The target in this worked example was a PadR family transcriptional regulator from Rhodococcus sp. 1163, a member of a family of bacterial proteins that bind DNA and control gene expression. The sequence used may be only one domain of it.

Target sequence: MAKQGRDVRGLARFGEPGVLVLLSLSGGAKHGYAITADVLEQTGLQLGPGTLYGALTKMVDLGLISPLPSDDRRRPYEITMSGREALTAQIATWSRIVDTGRTRLAPA

The site lay across several kinds of structure. Helices supplied L25, S26, G27, V60, M81, S82, R84 and E85; strands supplied I65, S66, P67, E78 and I79; loops supplied G28, G63, L68, P69 and T80. It was therefore a mixed surface, with greasy patches beside small polar residues, two acidic side chains (E78 and E85) and one basic one (R84).

The binder was a nanobody, a single antibody domain that makes contact mainly through three loops, CDR1, CDR2 and CDR3. Its residues are numbered straight along the chain, not by an antibody scheme.

Starting binder: QVQLQESGGGLVQAGGSLRLSCAASGNISIIHEMGWYRQAPGKEREFVAGIRRYRTNYADSVKGRFTISRDNAKNTVYLQMNSLKPEDTAVYYCAAMNRYTTALYWGQGTQVTVSS

A model of the two together, with the target as the first chain:
């Protein structure tokens, strides 16, 4: 296993592709390319195609998003109530972390 | 505008059953998912169950005990709650999600109390 703690960017950038997908889909249903573009626009983060596809598949299995009916190869996805709740809970957790961090790091 | 009206709450002994109903009216064509949330005293509102065209989803805490269903002709969803536990005591809220904005419309809530 790779040793942790060398770069805080490693801690922050891993483990969040599902939340970014939920964030994008909370703004409306869209297909994979549009999700990637929206995430880049809104957050500055780039979701690779393999990461995106893996997250979409897992999130459909978990019931957090749902594929829409489509006749073509580009299938749109939409957020479910379960997905919205997962996103809301994650934002609440991040909000508490941010508030605590700002308080403890504030200048005297 | 969408209006949601819950009914069916009440007091029940542990191990018992209740069935909640939620009738939707108004501009219902913009809704593609309906469901139930609950809020116990001193706790945050939490997702319970949702139903959309072909799929249902449940919170882990209720899976196997609660069943959501829909009567499309009446624009009504139901929550069948079996094997009720005191931990299920809460105000249950019907919710409907706007497909375009993903915002939730809420009912007024119905109290469910499970006594031991």

In the starting model, E33 in CDR1 lay against the target's T80 and M81 and hydrogen-bonded to the backbone of M81. F47, a framework residue, covered M81, S82 and E85. In CDR2, R52 formed a salt bridge with E78 and a hydrogen bond to S66. In CDR3, M97 rested on T80 and M81, T102 met S26 and I79 while its own backbone bonded to R84, and L104 sat against R84. Both the structures and the verdicts on binding given here were computed, and none was measured in a laboratory.

Each mutant was compared with the template, meaning the best design up to that point, and a replacement was carried forward only if it improved on it.

The first mutant combined G35L in CDR1 with R52P in CDR2. In this variant the predicted bond with the target was far weaker than in the template, which stayed as it was. G35 had made only slight contact with the target's M81, whereas R52 had held E78 and S66. The mutant gave no dependable arrangement at the interface. Proline cannot form arginine's salt bridge, which may have contributed, but the pair was tested together and the blame cannot be divided.

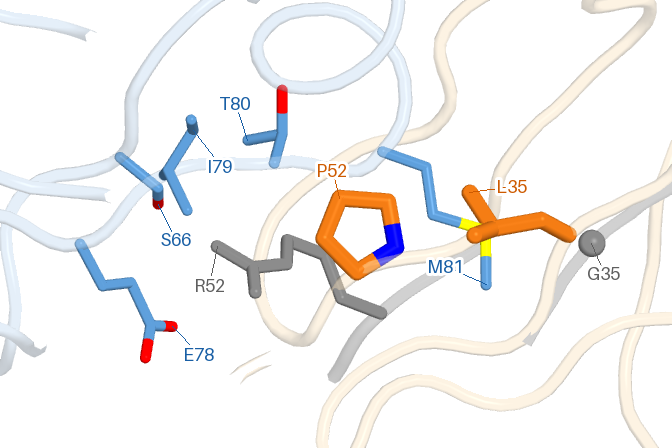
Replacements G35L and R52P, laid onto the earlier design's pose, near the target's S66, E78, I79, T80 and M81; the old side chains are gray, the new ones orange and the target's residues blue. These views use one predicted model apiece and draw its polar contacts as dashes; the discussion ignores those that don't recur across predictions.

The next mutant carried L104E in CDR3. Its predicted affinity showed a large decline from the template, and the replacement was dropped. L104 had rested against the target's R84. Glutamate might have been expected to suit a basic neighbor, yet no reliable pose emerged. The likely lesson is that this position relied on a nonpolar side chain more than on charge.

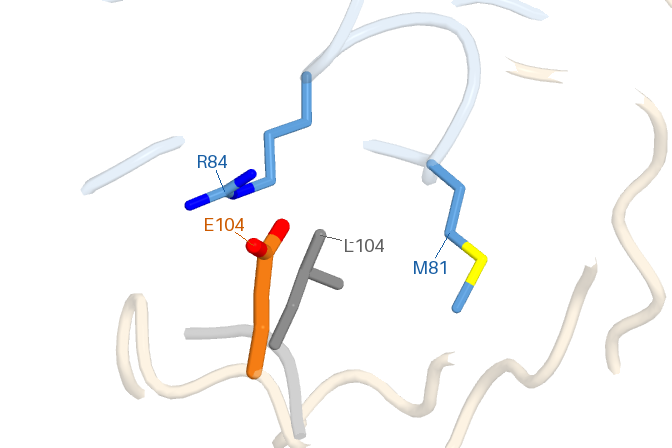
Replacement L104E, laid onto the earlier design's pose, near the target's M81 and R84.

A third mutant joined G35R in CDR1 to T101S in CDR3. Carrying both, the binder was predicted to underperform the template by a wide margin, and the template was kept. Before the change, G35 had only grazed M81 and T101 had only grazed S26; afterwards the model could not place either with confidence. Arginine is much larger than glycine, so crowding is a plausible cause, though the pairing with T101S leaves this unproven.

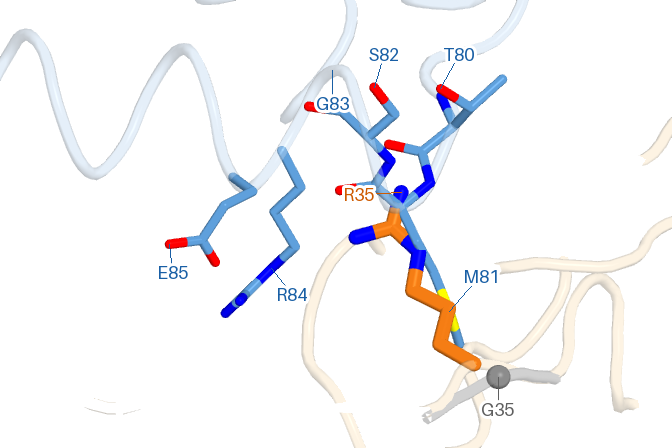
Replacement G35R, laid onto the earlier design's pose, near the target's T80, M81, S82, G83, R84 and E85.

R55Q, in CDR2, was predicted to leave the nanobody a stronger binder, and this mutant became the new template. R55 had brushed V60, S66 and P67 on the target without a firm contact. Q55 formed a hydrogen bond to S66, while R52 gave up its own bond to that serine. M97 also gained contact with I79. An uncharged side chain may simply have suited this largely neutral patch better than arginine did.

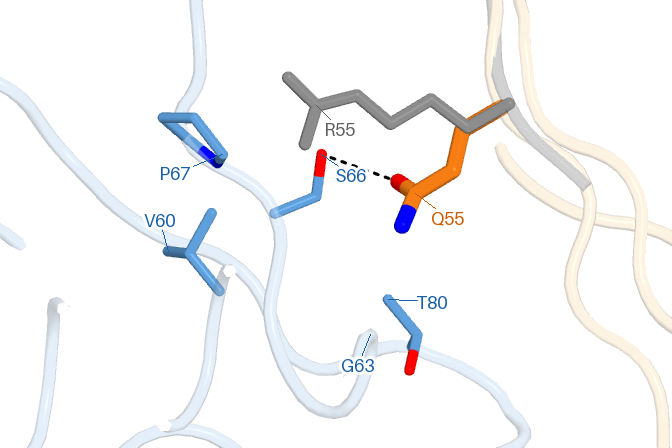
Replacement R55Q near the target's V60, G63, S66, P67 and T80.

H32Y, in CDR1, was tried on that new template. In this variant the predicted bond with the target was far weaker than in the template, so H32 was retained. H32 had both touched E78 and hydrogen-bonded to it. Y32 still lay against E78 and reached L68, but the hydrogen bond was gone. Elsewhere, Y37 gained a bond to the backbone of M81 and A95 gained contact with M81, while F47 lost E85 and M97 lost I79. Losing the polar link to an acidic residue probably mattered more than the added aromatic surface.

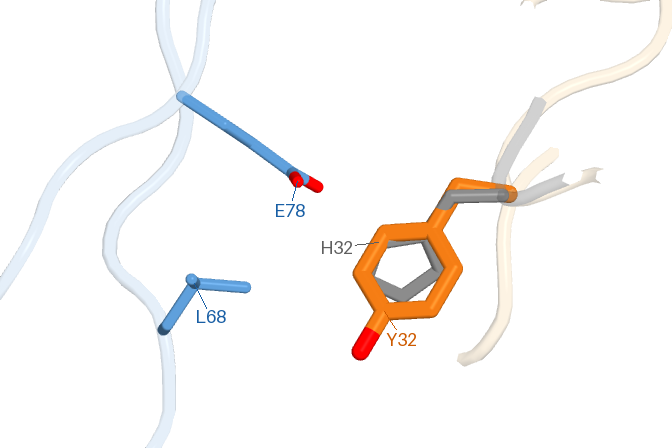
Replacement H32Y near the target's L68 and E78.

For L104I, in CDR3, the predicted affinity was a decline from the template, and leucine was kept. I104 still touched R84, just as L104 had. Around it, Y37 bonded to the backbone of M81, A95 met M81 and M97 reached R84, while F47 lost E85 and R52 lost T80. Isoleucine is as greasy as leucine and differs only in its branching, so the shape of the side chain may count here; the contacts alone do not settle it.

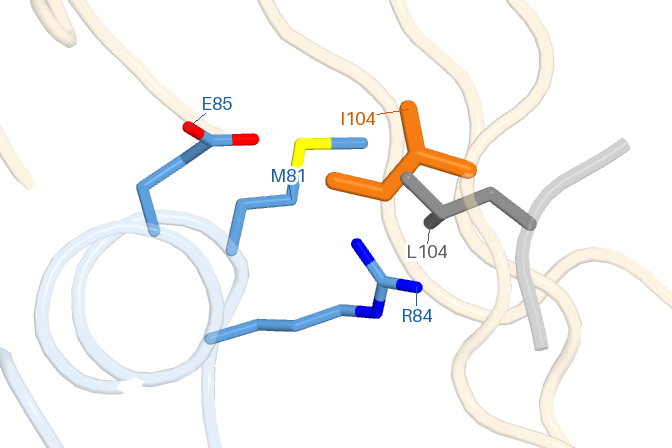
Replacement L104I near the target's M81, R84 and E85.

The same position was then given valine. The binder carrying L104V was predicted to fall far short of the template, which again stood. The contact between L104 and R84 could not be traced in the mutant, because its interface was not modelled reliably. Valine is shorter than leucine, and may have filled the space less well.

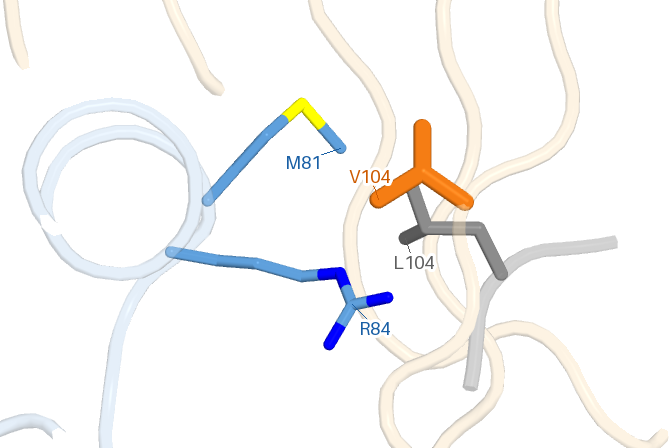
Replacement L104V near the target's M81 and R84.

E33M in CDR1 and L104F in CDR3, made together, were predicted to leave the nanobody a much weaker binder, and neither was carried forward. E33 had touched T80 and M81 and hydrogen-bonded to the backbone of M81; L104 had touched R84. No trustworthy contacts replaced them. Methionine cannot make glutamate's hydrogen bond, which is one possible cause, but the two replacements were not separated.

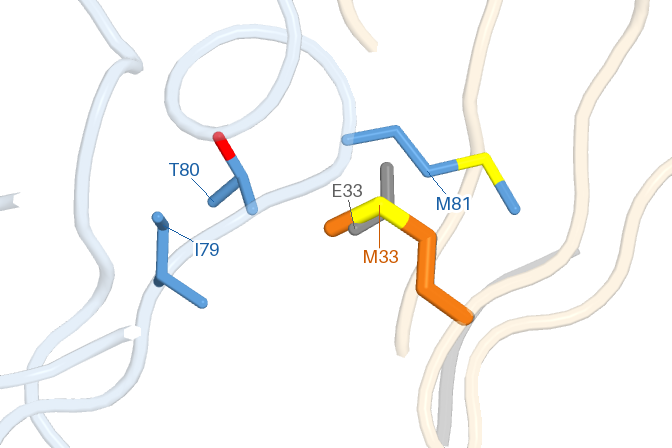
Replacement E33M, laid onto the earlier design's pose, near the target's I79, T80 and M81.

G35Y was a single replacement in CDR1. In this variant the predicted bond with the target was far weaker than in the template, and glycine stayed. G35 had made only light contact with M81, so little direct binding was at stake, yet the mutant yielded no convincing pose. With nothing else changed, the effect belonged to tyrosine, whose bulk probably did not fit where glycine had been.

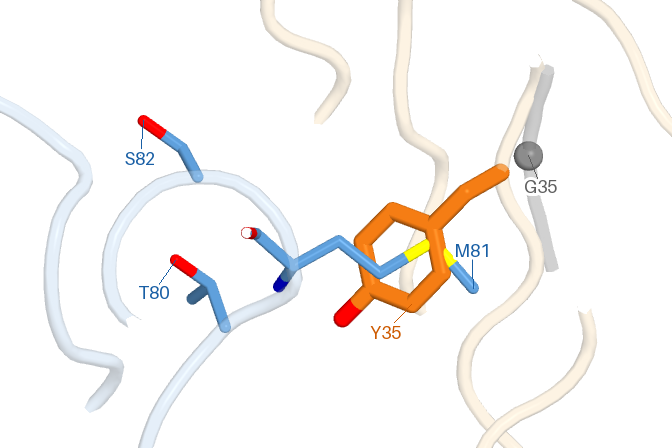
Replacement G35Y, laid onto the earlier design's pose, near the target's T80, M81 and S82.

H32Y returned, now alongside R99K in CDR3. The predicted affinity of this double mutant was a large decline from the template, which was unchanged. R99 had no lasting contact with the target, while H32 had its hydrogen bond to E78. The mutant's interface could not be modelled with confidence. H32Y alone had already been predicted to do great harm, so it may explain much of the result, but any share due to R99K is unknown.

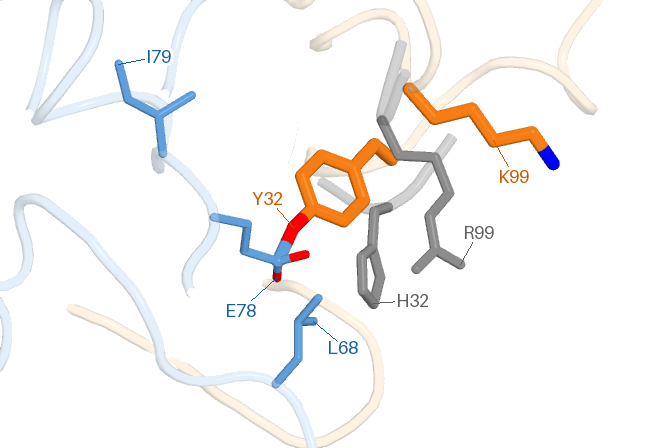
Replacements H32Y and R99K near the target's L68, E78 and I79.

Asparagine was the next side chain placed at position 32. The binder carrying H32N was predicted to outperform the template, and it became the new one. N32 kept the hydrogen bond to E78 that tyrosine had lost. M97 gained R84 but gave up I79 and T80, and R52 lost its contact with S66. A compact polar side chain that preserves the link to E78 seems to suit this spot.

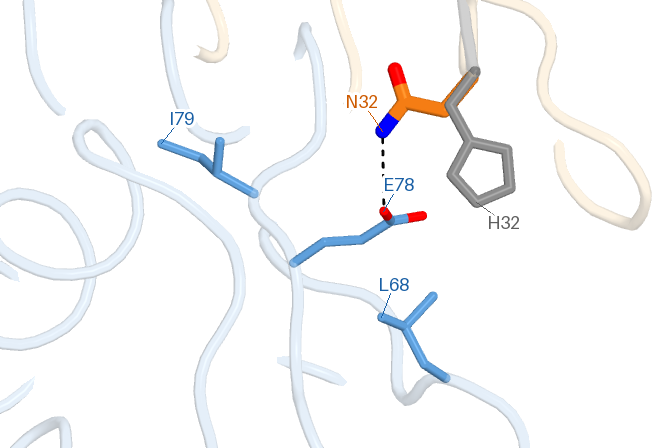
Replacement H32N near the target's L68, E78 and I79.

T102N, in CDR3, was predicted to leave the nanobody a weaker binder, and threonine was kept. T102 had bonded to the backbone of S26 and touched S26 and I79. N102 bonded to the backbones of both L25 and S26 and still touched I79, and the residue's own backbone kept its bond to R84. M97 regained T80, while N57 lost S82. An extra hydrogen bond did not bring a better prediction, and the contacts offer no clear reason.

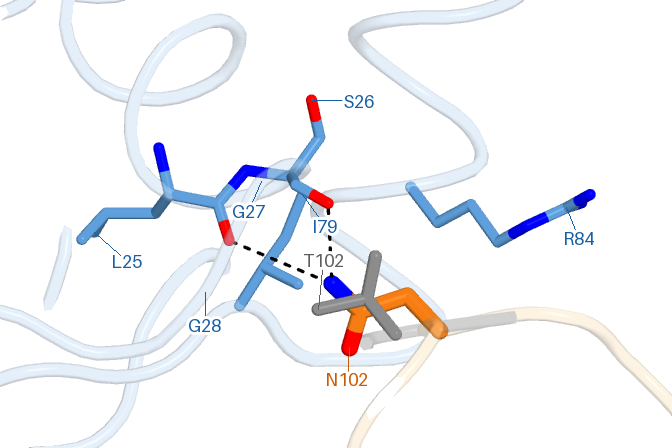
Replacement T102N near the target's L25, S26, G27, G28, I79 and R84.

Two CDR2 residues were changed together in R52I and T56I. In this variant the predicted bond with the target was stronger than in the template, and both replacements were carried forward. R52 had touched E78 and T80 and formed a salt bridge with E78; I52 kept only the contact with E78. T56 had no steady contact, and neither did I56. Nearby, R53 gained hydrogen bonds to S66 and to the backbone of P67, and Y37 gained contact with M81. These new contacts may have repaid the lost salt bridge, but the trial does not show which replacement deserves the credit.

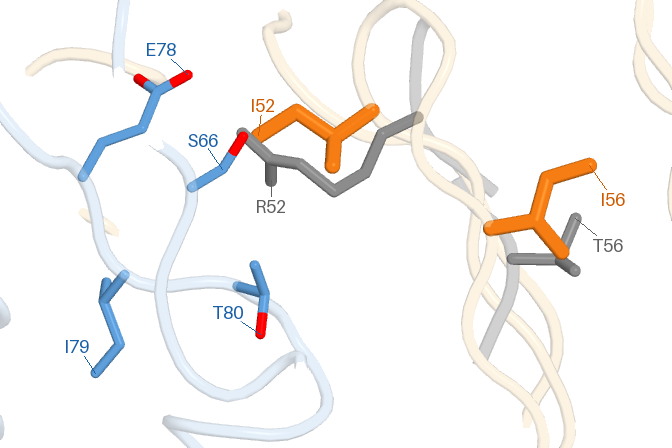
Replacements R52I and T56I near the target's S66, E78, I79 and T80.

G35Y was tested again, this time on the improved template. Its predicted affinity was once more a large decline from the template, and glycine remained. As before, a residue that had only skimmed M81 was exchanged for a large aromatic one, and no sound pose resulted. The changes made elsewhere since the first test had not created tolerance for tyrosine, which fits the idea of a shortage of space.

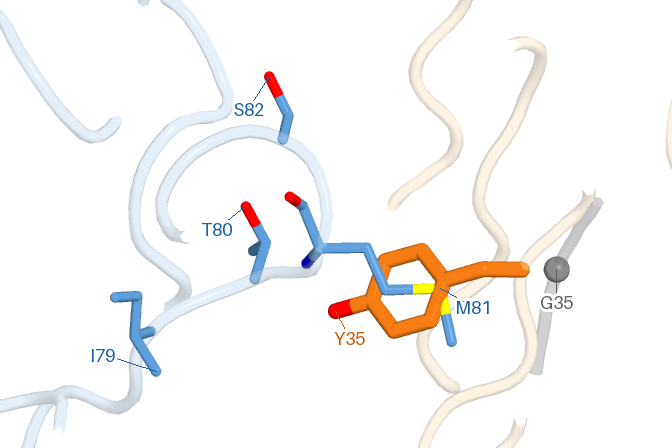
Replacement G35Y, laid onto the earlier design's pose, near the target's I79, T80, M81 and S82.

A96G was a small trim in CDR3. The binder carrying it was predicted to match the template, so the template was not changed. A96 had made only a faint contact with M81, and G96 did the same. Removing one methyl group from the fringe of the interface appeared to cost little.

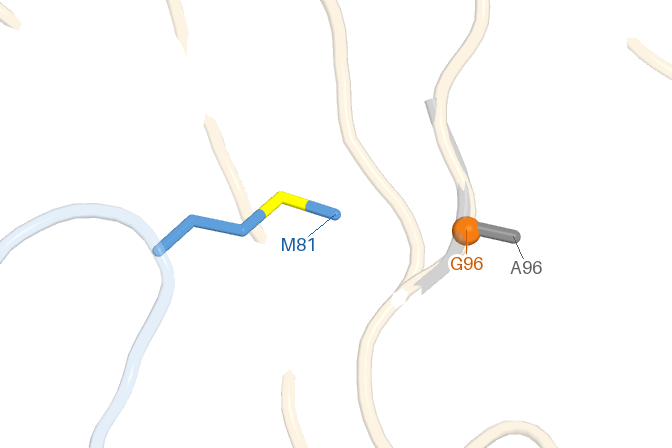
Replacement A96G near the target's M81.

Q55V, in CDR2, was predicted to leave the nanobody an equally good binder, and Q55 was retained. Q55 had hydrogen-bonded to S66; V55 merely skimmed G63 and S66, and Y37 lost its contact with M81. The bond to S66 therefore seemed dispensable. This also put the earlier gain from R55Q in a new light: removing the positive charge may have mattered more than the bond that glutamine made.

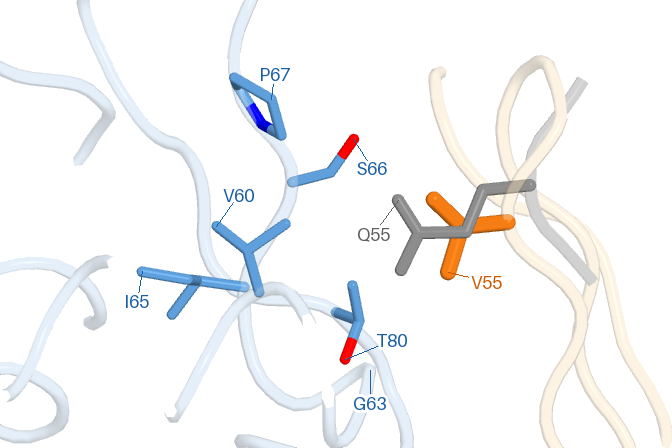
Replacement Q55V near the target's V60, G63, I65, S66, P67 and T80.

Y100S replaced a large aromatic residue of CDR3 with a small polar one. In this variant the predicted bond with the target was as strong as in the template, which stayed in place. Y100 had only just met G27 and G28, and S100 did no more. A side chain with so little contact probably had little to lose.

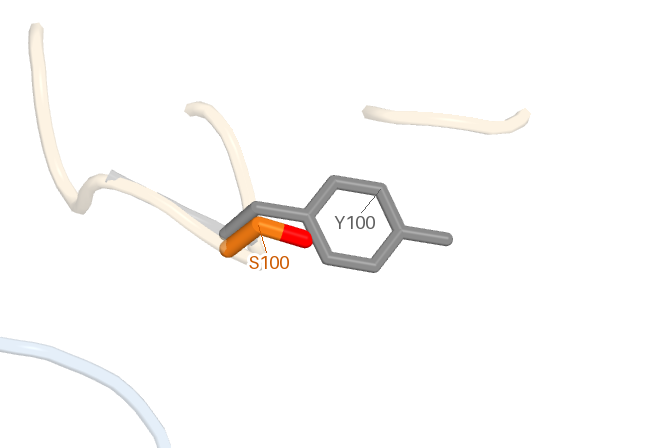
Replacement Y100S, with no target residue close enough to be drawn.

I52L exchanged one greasy side chain in CDR2 for another. Its predicted affinity showed no departure from the template, and isoleucine was kept. L52 touched E78 as I52 had, although Y37 lost its contact with M81. Since the two side chains are alike in size and polarity, this position probably does not depend on the exact branching.

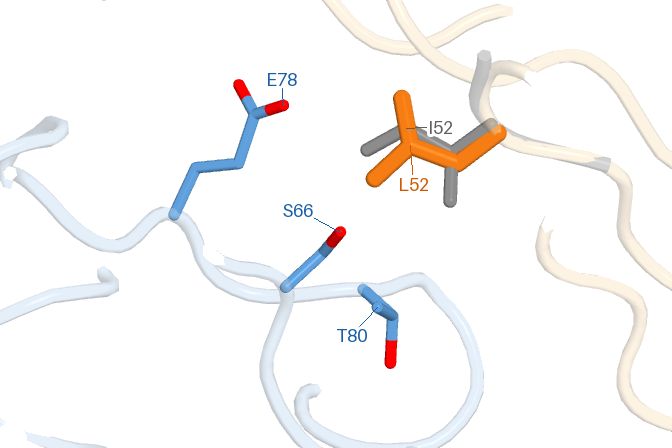
Replacement I52L near the target's S66, E78 and T80.

G35P in CDR1 and R53S in CDR2 were made together. The binder carrying both was predicted to underperform the template by a wide margin, and neither was adopted. R53 had been busy: it bonded to S66 and to the backbone of P67, touched L68 and P69, and formed a salt bridge with E78. The mutant gave no dependable view of what remained. Serine is too short and uncharged to replace all of that, but G35P changed at the same time, so the loss cannot be assigned to either.

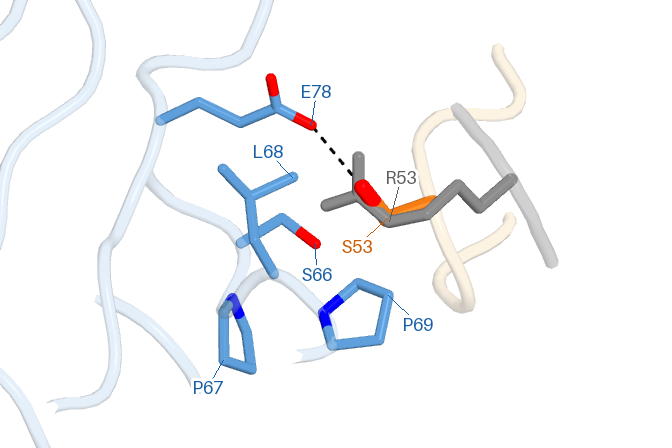
Replacement R53S near the target's S66, P67, L68, P69 and E78.

The best design overall was the template that carried R55Q, H32N, R52I and T56I, and it was predicted to bind far more strongly than the starting nanobody.

Final binder: QVQLQESGGGLVQAGGSLRLSCAASGNISIINEMGWYRQAPGKEREFVAGIIRYQINYADSVKGRFTISRDNAKNTVYLQMNSLKPEDTAVYYCAAMNRYTTALYWGQGTQVTVSS

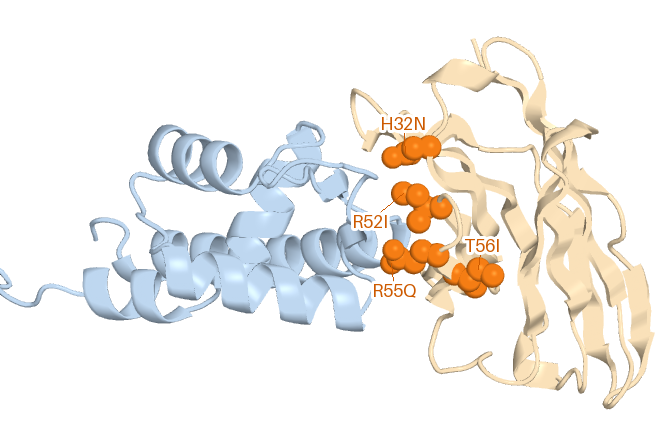
The whole final complex, with the target pale blue, the binder pale orange and the side chains that differ from the start shown as orange spheres.

For this target, the predictions favored a binder that meets E78 with a small polar side chain at position 32, where asparagine kept a hydrogen bond and tyrosine did not. At position 52 they accepted isoleucine or leucine against E78, although isoleucine arrived together with T56I. R53 then supplied the positive charge for E78 and bonds to S66 and P67; it looks worth keeping, though its loss was tested only beside G35P. Position 55 favored an uncharged side chain, glutamine or valine, over arginine.

Around M81 and R84, the predictions favored leucine at position 104 over every alternative tried, with phenylalanine tested only beside E33M. They favored threonine over asparagine at position 102. E33, with its bond to the backbone of M81, seems worth preserving, with the same doubt about its partner replacement. F47, M97 and N57 also contributed contacts in the final model, but were never varied.

The clearest thing to avoid was bulk at position 35: tyrosine failed there in two templates, and leucine, arginine and proline fared no better in combinations. Positions 96 and 100, at the edge of the interface, tolerated smaller side chains and offer room for changes made for other reasons. The broader lesson is that counting bonds is not enough: the predictions sometimes favored giving up a salt bridge, and did not always reward an added hydrogen bond.